User: The target is a putative site-specific DNA endonuclease, or possibly one domain of it.

Target sequence: MKLETQWIVGFVEGTGCFHVSINPNLEARQSLLPEFSVVQHKKNVQILYALKTYFCCGVVQGDGNVMIYRVRNLNHLTKIIIPFFEKHLLKTKQRIAFQKFRTILLKMERKEYLTVEGFEKIKTLSKDLDANV

Starting minibinder sequence: DLYNDVEDRFIKYFIVAALTNYDADDFDAIRPIYRKVVYKGFDGVSKEELEENMKKMDELIEEYEKELEEQ

All structures and binding effects here come from model predictions, so experiments might show something different.

In the binder's loop, Asn21 hydrogen-bonds to the target's Lys91. What does N21W do?

Model: It is predicted to weaken binding, so the starting design remains the incumbent. The mutant cannot be placed on the target with confidence, which leaves its contacts unknown. A bulky indole may simply not fit where the small amide sits.

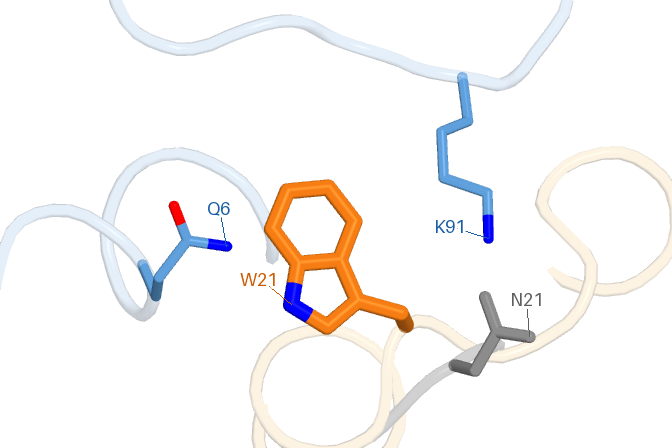
N21W laid onto the earlier design's pose near target Gln6 and Lys91, with the old side chain gray, the new one orange and target residues blue. Only one of the repeated predictions is pictured each time, with dashes for its possible hydrogen bonds; the text goes by what most predictions agree on, which may be fewer bonds.

User: Ala18, in the binder's first helix, rests against target Gln6 and hydrogen-bonds to it through the backbone. How does A18G fare?

Model: Predicted binding is greatly improved, and this mutant becomes the incumbent. Gly18 keeps the backbone bond. The binder's Phe14, Leu19 and Phe27 gain contacts with target Thr15, Gln6 and Gly10, respectively, while its Ile15 loses target Phe11 and its Val38 loses target Val66. Removing the methyl probably lets the binder settle closer to the target helix.

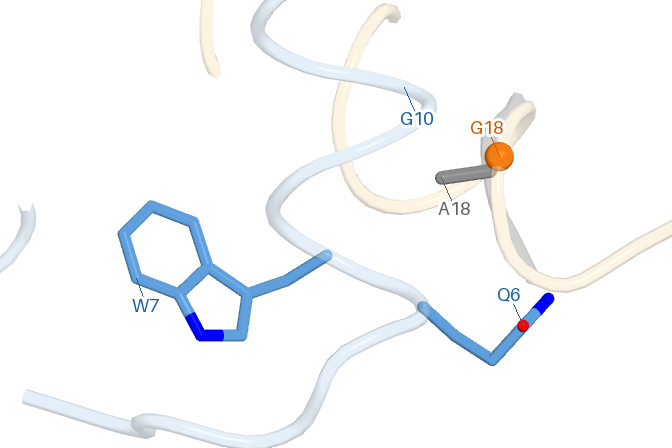
A18G with target Gln6, Trp7 and Gly10.

User: Asp28, in the binder's second helix, touches target Thr92 and Lys93 and hydrogen-bonds to the Lys93 backbone. What about D28E?

Model: That replacement is expected to hurt badly and is dropped. Glu28 makes the same contacts, but elsewhere the binder's Glu7 and Arg35 lose hydrogen bonds to the backbone of target His41 and Gly16. Since the charge is unchanged, length is the likely problem: fitting in an extra methylene may shift the whole binder.

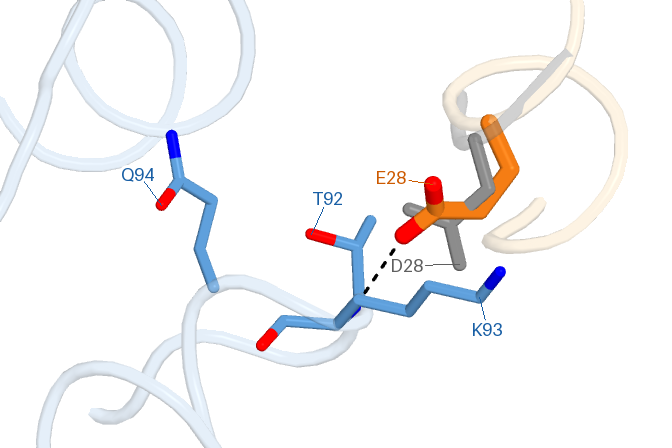
D28E beside target Thr92, Lys93 and Gln94.

User: Near the binder's N-terminus, the loop residue Asn4 lies against target Lys43. What happens with N4F?

Model: The mutant is expected to be a much weaker binder, so Asn4 stays. Phe4 touches target His41 as well as Lys43 and makes a backbone hydrogen bond to Lys43, while binder Phe27 loses target Gly10. These contacts do not explain so large a setback, though a hydrophobic ring may be poorly suited to this polar edge.

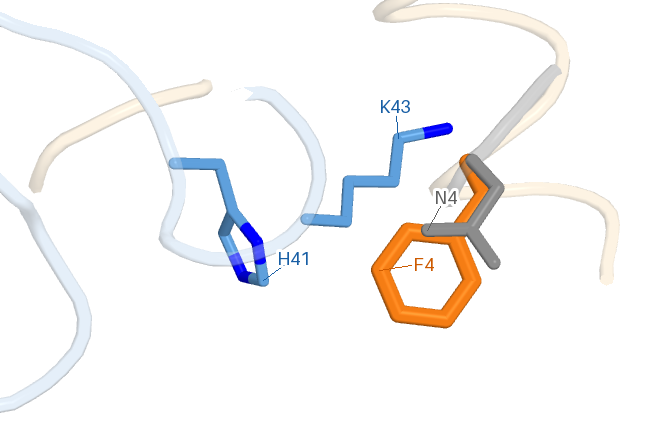
N4F with target His41 and Lys43.

User: Ile15, in the binder's first helix, only grazes target Trp7 in the incumbent. What is the effect of I15G?

Model: It is predicted to strengthen binding and is carried forward. Gly15 also makes minimal contact, but the binder's Ile11 and Leu19 now both pack against Trp7. A salt bridge from binder Arg31 to target Glu13 is lost. Glycine usually destabilizes a helix, but here the space it frees may let its neighbours reach the indole.

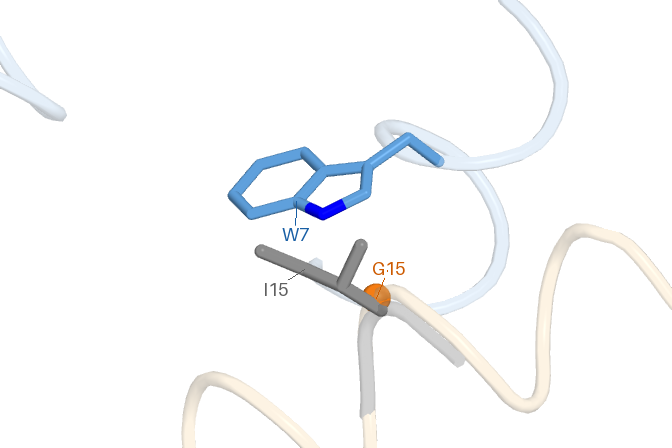
I15G next to target Trp7.

User: Ala24, early in the binder's second helix, sits against target Lys91 and Thr92. How does A24I compare?

Model: Predicted binding is sharply reduced, and the incumbent stands. Ile24 touches the same two residues. Binder Arg31 regains its salt bridge to target Glu13 but loses target Gln94, and the backbone hydrogen bond between binder Tyr22 and target Lys91 disappears. The larger side chain probably pushes the binder away from this target loop.

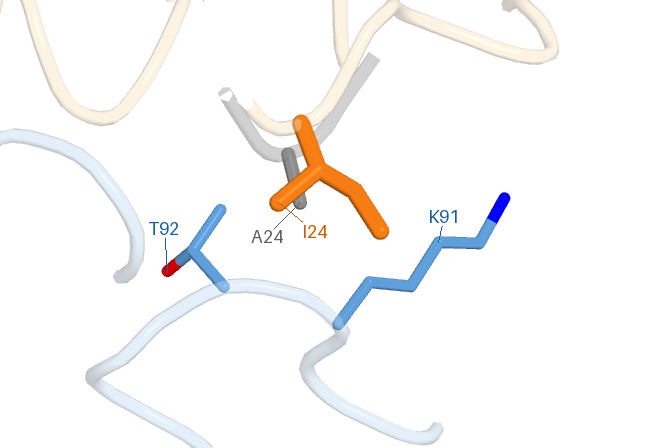
A24I against target Lys91 and Thr92.

User: Farther along that helix, binder Val38 contacts target Val39. What does V38I give?

Model: This replacement is predicted to be helpful, making it the new incumbent. Ile38 reaches target Gln40, His41 and Val66 as well as Val39, and binder Glu7 gains contact with target Lys43. One extra carbon seems to fill spare room over the target's strands while preserving the branched, hydrophobic shape.

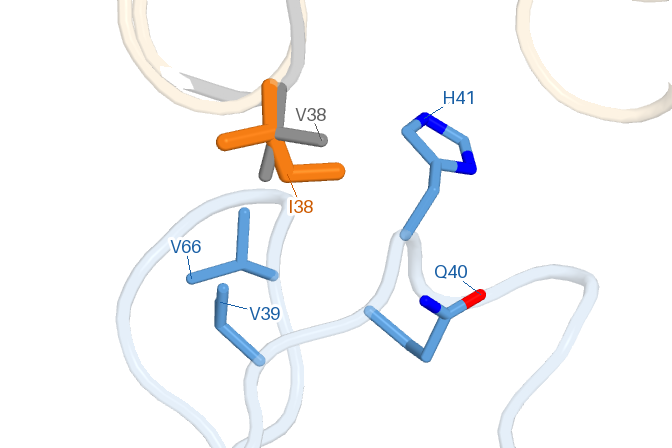
V38I with target Val39, Gln40, His41 and Val66.

User: The binder's loop residue Tyr22 packs against target Glu13 and Lys91, hydrogen-bonding to Glu13 and, through the backbone, to Lys91. What about Y22D?

Model: It is predicted to be very harmful and is discarded. No reliable bound arrangement emerges. A plausible reason is that aspartate removes the nonpolar surface and puts a negative charge beside the target's negative Glu13.

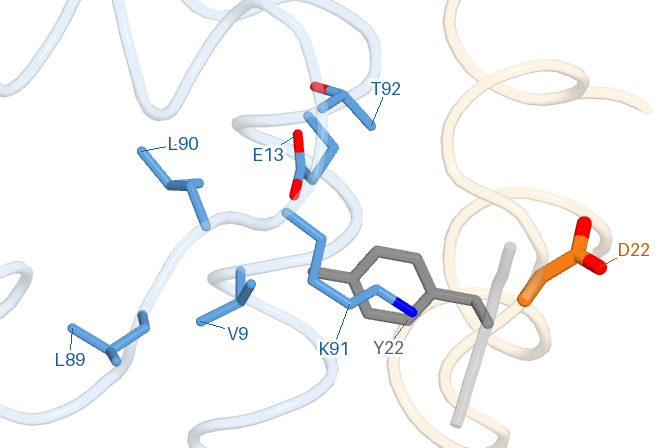
Y22D among target Val9, Glu13, Leu89, Leu90, Lys91 and Thr92.

User: And Y22L, replacing that same tyrosine against target Glu13 and Lys91?

Model: Predicted binding is essentially unchanged, so the incumbent keeps Tyr22. Leu22 still packs against Glu13 but makes neither hydrogen bond. The binder's Asn21 and Ala24 also lose target Lys91, and its Phe27 loses target Gly10. Taken with the aspartate result, this suggests that uncharged bulk matters more here than those hydrogen bonds.

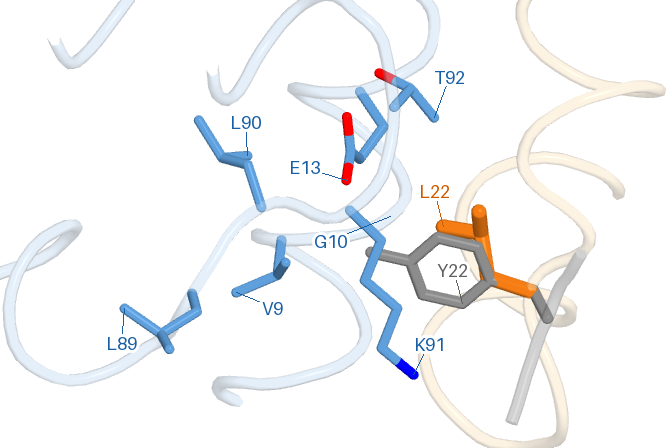
Y22L among target Val9, Gly10, Glu13, Leu89, Leu90, Lys91 and Thr92.

User: Phe14, in the binder's first helix, covers target Phe11, Gly14 and Thr15. How does F14T do?

Model: It is predicted to weaken binding substantially and is not kept. Thr14 only brushes target Gly10, Phe11 and Gly14, and binder Ile11 loses target Phe11. New hydrogen bonds from binder Glu7 to target His41 and Asn44 apparently cannot compensate. The target's glycines leave a flat surface that a broad ring probably covers much better than a short side chain.

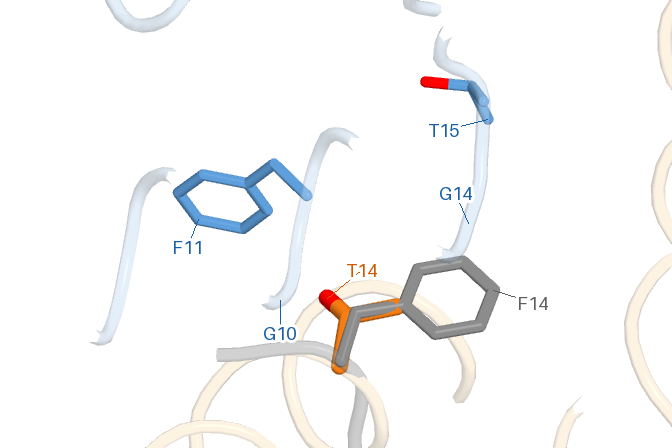
F14T with target Gly10, Phe11, Gly14 and Thr15.

User: What if that ring over target Phe11, Gly14 and Thr15 gives way to an amide, with F14N?

Model: This is expected to hurt too, and Phe14 remains. Of those three partners, Asn14 retains only Phe11. Binder Tyr34 also loses its hydrogen bond to the target's Val39 backbone, and binder Ile38 loses target His41. Both small polar replacements seem to leave this patch poorly covered.

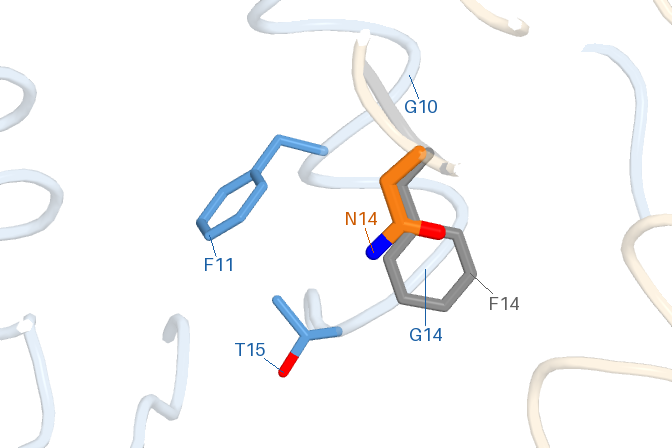
F14N with target Gly10, Phe11, Gly14 and Thr15.

User: Tyr39, in the binder's second helix, leans on target Val39. What is predicted for Y39F?

Model: A much weaker binder is expected, so the incumbent is retained. Phe39 still touches Val39, but binder Glu7 loses target Lys43, binder Ile38 loses target Val66, and binder Tyr34 loses its bond to the Val39 backbone. The tyrosine hydroxyl has no modelled hydrogen bond to the target, so why its removal matters this much is unclear.

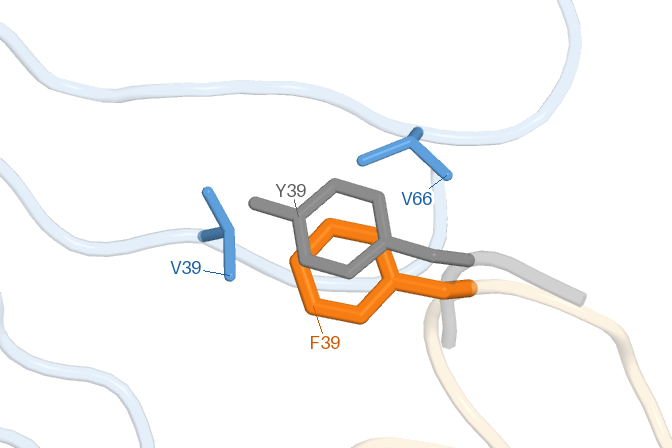
Y39F near target Val39 and Val66.

User: How about Y39N, at the same contact with target Val39?

Model: Predicted binding is greatly reduced, and the replacement is set aside. The model finds no dependable placement for this mutant. Neither a plain ring nor a short polar group substitutes for tyrosine, which hints that both its reach and its polar tip matter.

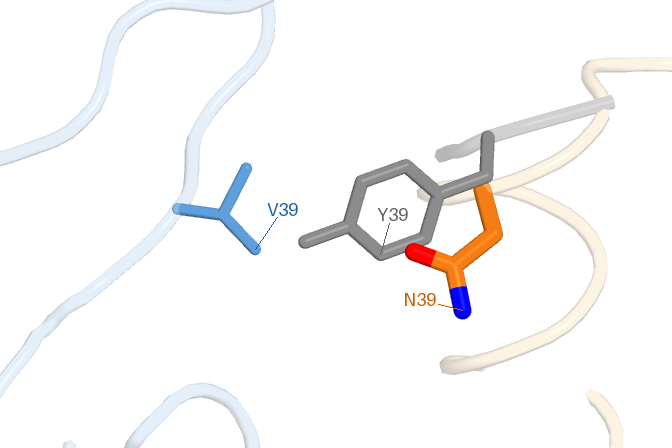
Y39N laid onto the earlier design's pose, beside target Val39.

User: Phe27, in the binder's second helix, touches target Gly10, Glu13, Gly14 and Thr92. What follows from F27I?

Model: It is expected to help, and the mutant takes over as incumbent. Ile27 keeps only Glu13 and Thr92, while binder Gly18 recovers a backbone hydrogen bond to target Gln6 that had lapsed along the way. The more compact hydrophobic side chain may let the binder seat better, even though it touches less of the target itself.

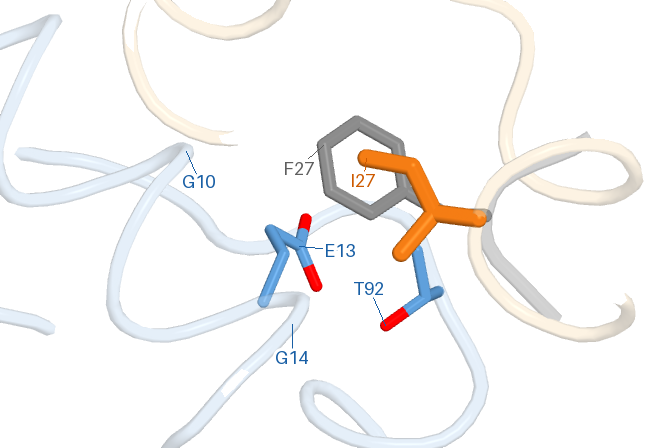
F27I with target Gly10, Glu13, Gly14 and Thr92.

User: Back at binder Ala24, against target Lys91 and Thr92, what does A24H do?

Model: The replacement is predicted to be harmful, so alanine stays. His24 keeps both contacts, but the binder's Asn21 and Tyr22 lose their hydrogen bonds to Lys91. Y22L loses these without a predicted penalty, so they are unlikely to be the whole explanation. Crowding would account for both histidine and isoleucine here.

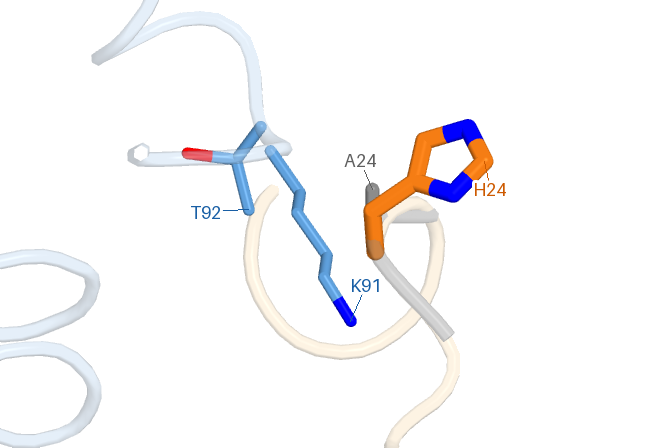
A24H against target Lys91 and Thr92.

User: Leu19, at the end of the binder's first helix, packs against target Gln6 and Trp7. What about L19V?

Model: It is predicted to be harmless but brings no clear gain, so the incumbent holds. Val19 touches both residues, although binder Gly18 loses its backbone bond to Gln6. A shorter side chain appears sufficient.

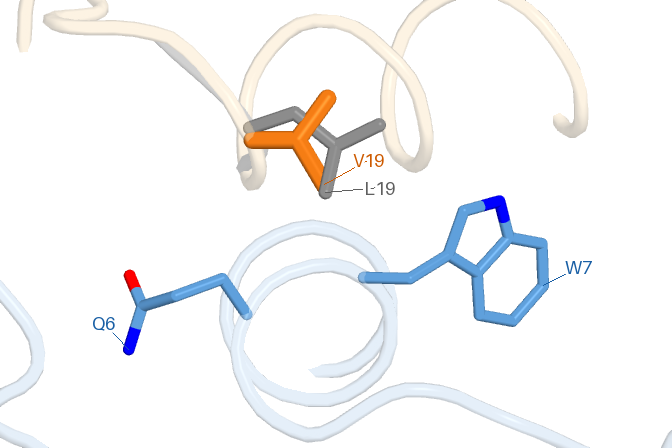
L19V beside target Gln6 and Trp7.

User: And L19K, in place of that leucine on target Gln6 and Trp7?

Model: Predicted binding stays about level, and Leu19 is kept. Lys19 preserves both contacts, probably using its hydrocarbon stem while the charged tip stays in solvent. The position seems to need only modest nonpolar contact.

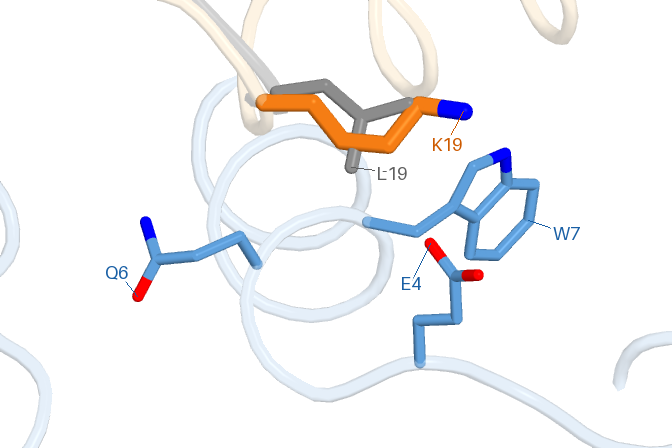
L19K near target Glu4, Gln6 and Trp7.

User: Which design is best overall, and what does this target want from a binder?

Model: The best carries I15G/A18G/F27I/V38I. It is expected to be a much stronger binder than the starting design, and its interface is predicted with confidence.

Final sequence: DLYNDVEDRFIKYFGVAGLTNYDADDIDAIRPIYRKVIYKGFDGVSKEELEENMKKMDELIEEYEKELEEQ

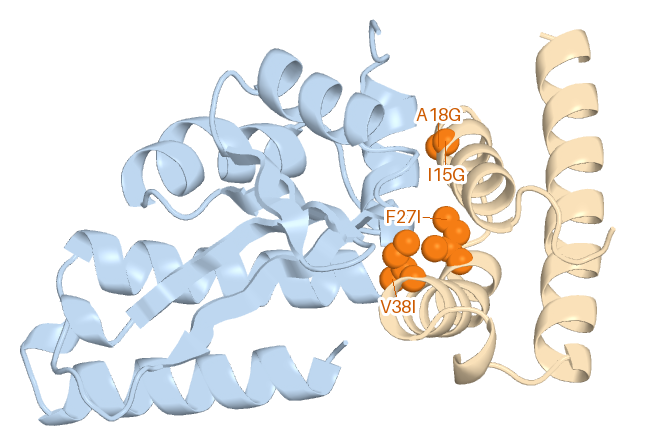
The final complex, with the target pale blue, the binder pale orange and side chains that differ from the start as orange spheres.

The predictions favor a close fit along the target helix running from Gln6 to Thr15. That means glycine at binder positions 15 and 18, a large hydrophobic ring at 14 and a compact hydrophobic side chain at 27. Binder Ile11 adds packing on target Trp7, Phe11 and Ile47, while position 19 accepts leucine, valine or lysine.

Around target Glu13 and Lys91 to Lys93, they favor asparagine at binder position 21, tyrosine or leucine at 22, a small alanine at 24 and a short aspartate at 28. Over the target strands bearing Val39 and Val66, they favor isoleucine at 38 and tyrosine at 39. The binder's Glu7, Arg31, Tyr34 and Arg35 supply polar contacts, though none is tested by replacement.

The changes to avoid, according to the predictions, are added bulk at binder positions 4, 21 and 24, a longer acid at 28, a negative charge at 22, small polar residues at 14 and loss of the tyrosine at 39. Extra contacts alone are a poor guide, because several favored replacements shrink a side chain and seem to let its neighbours fit better.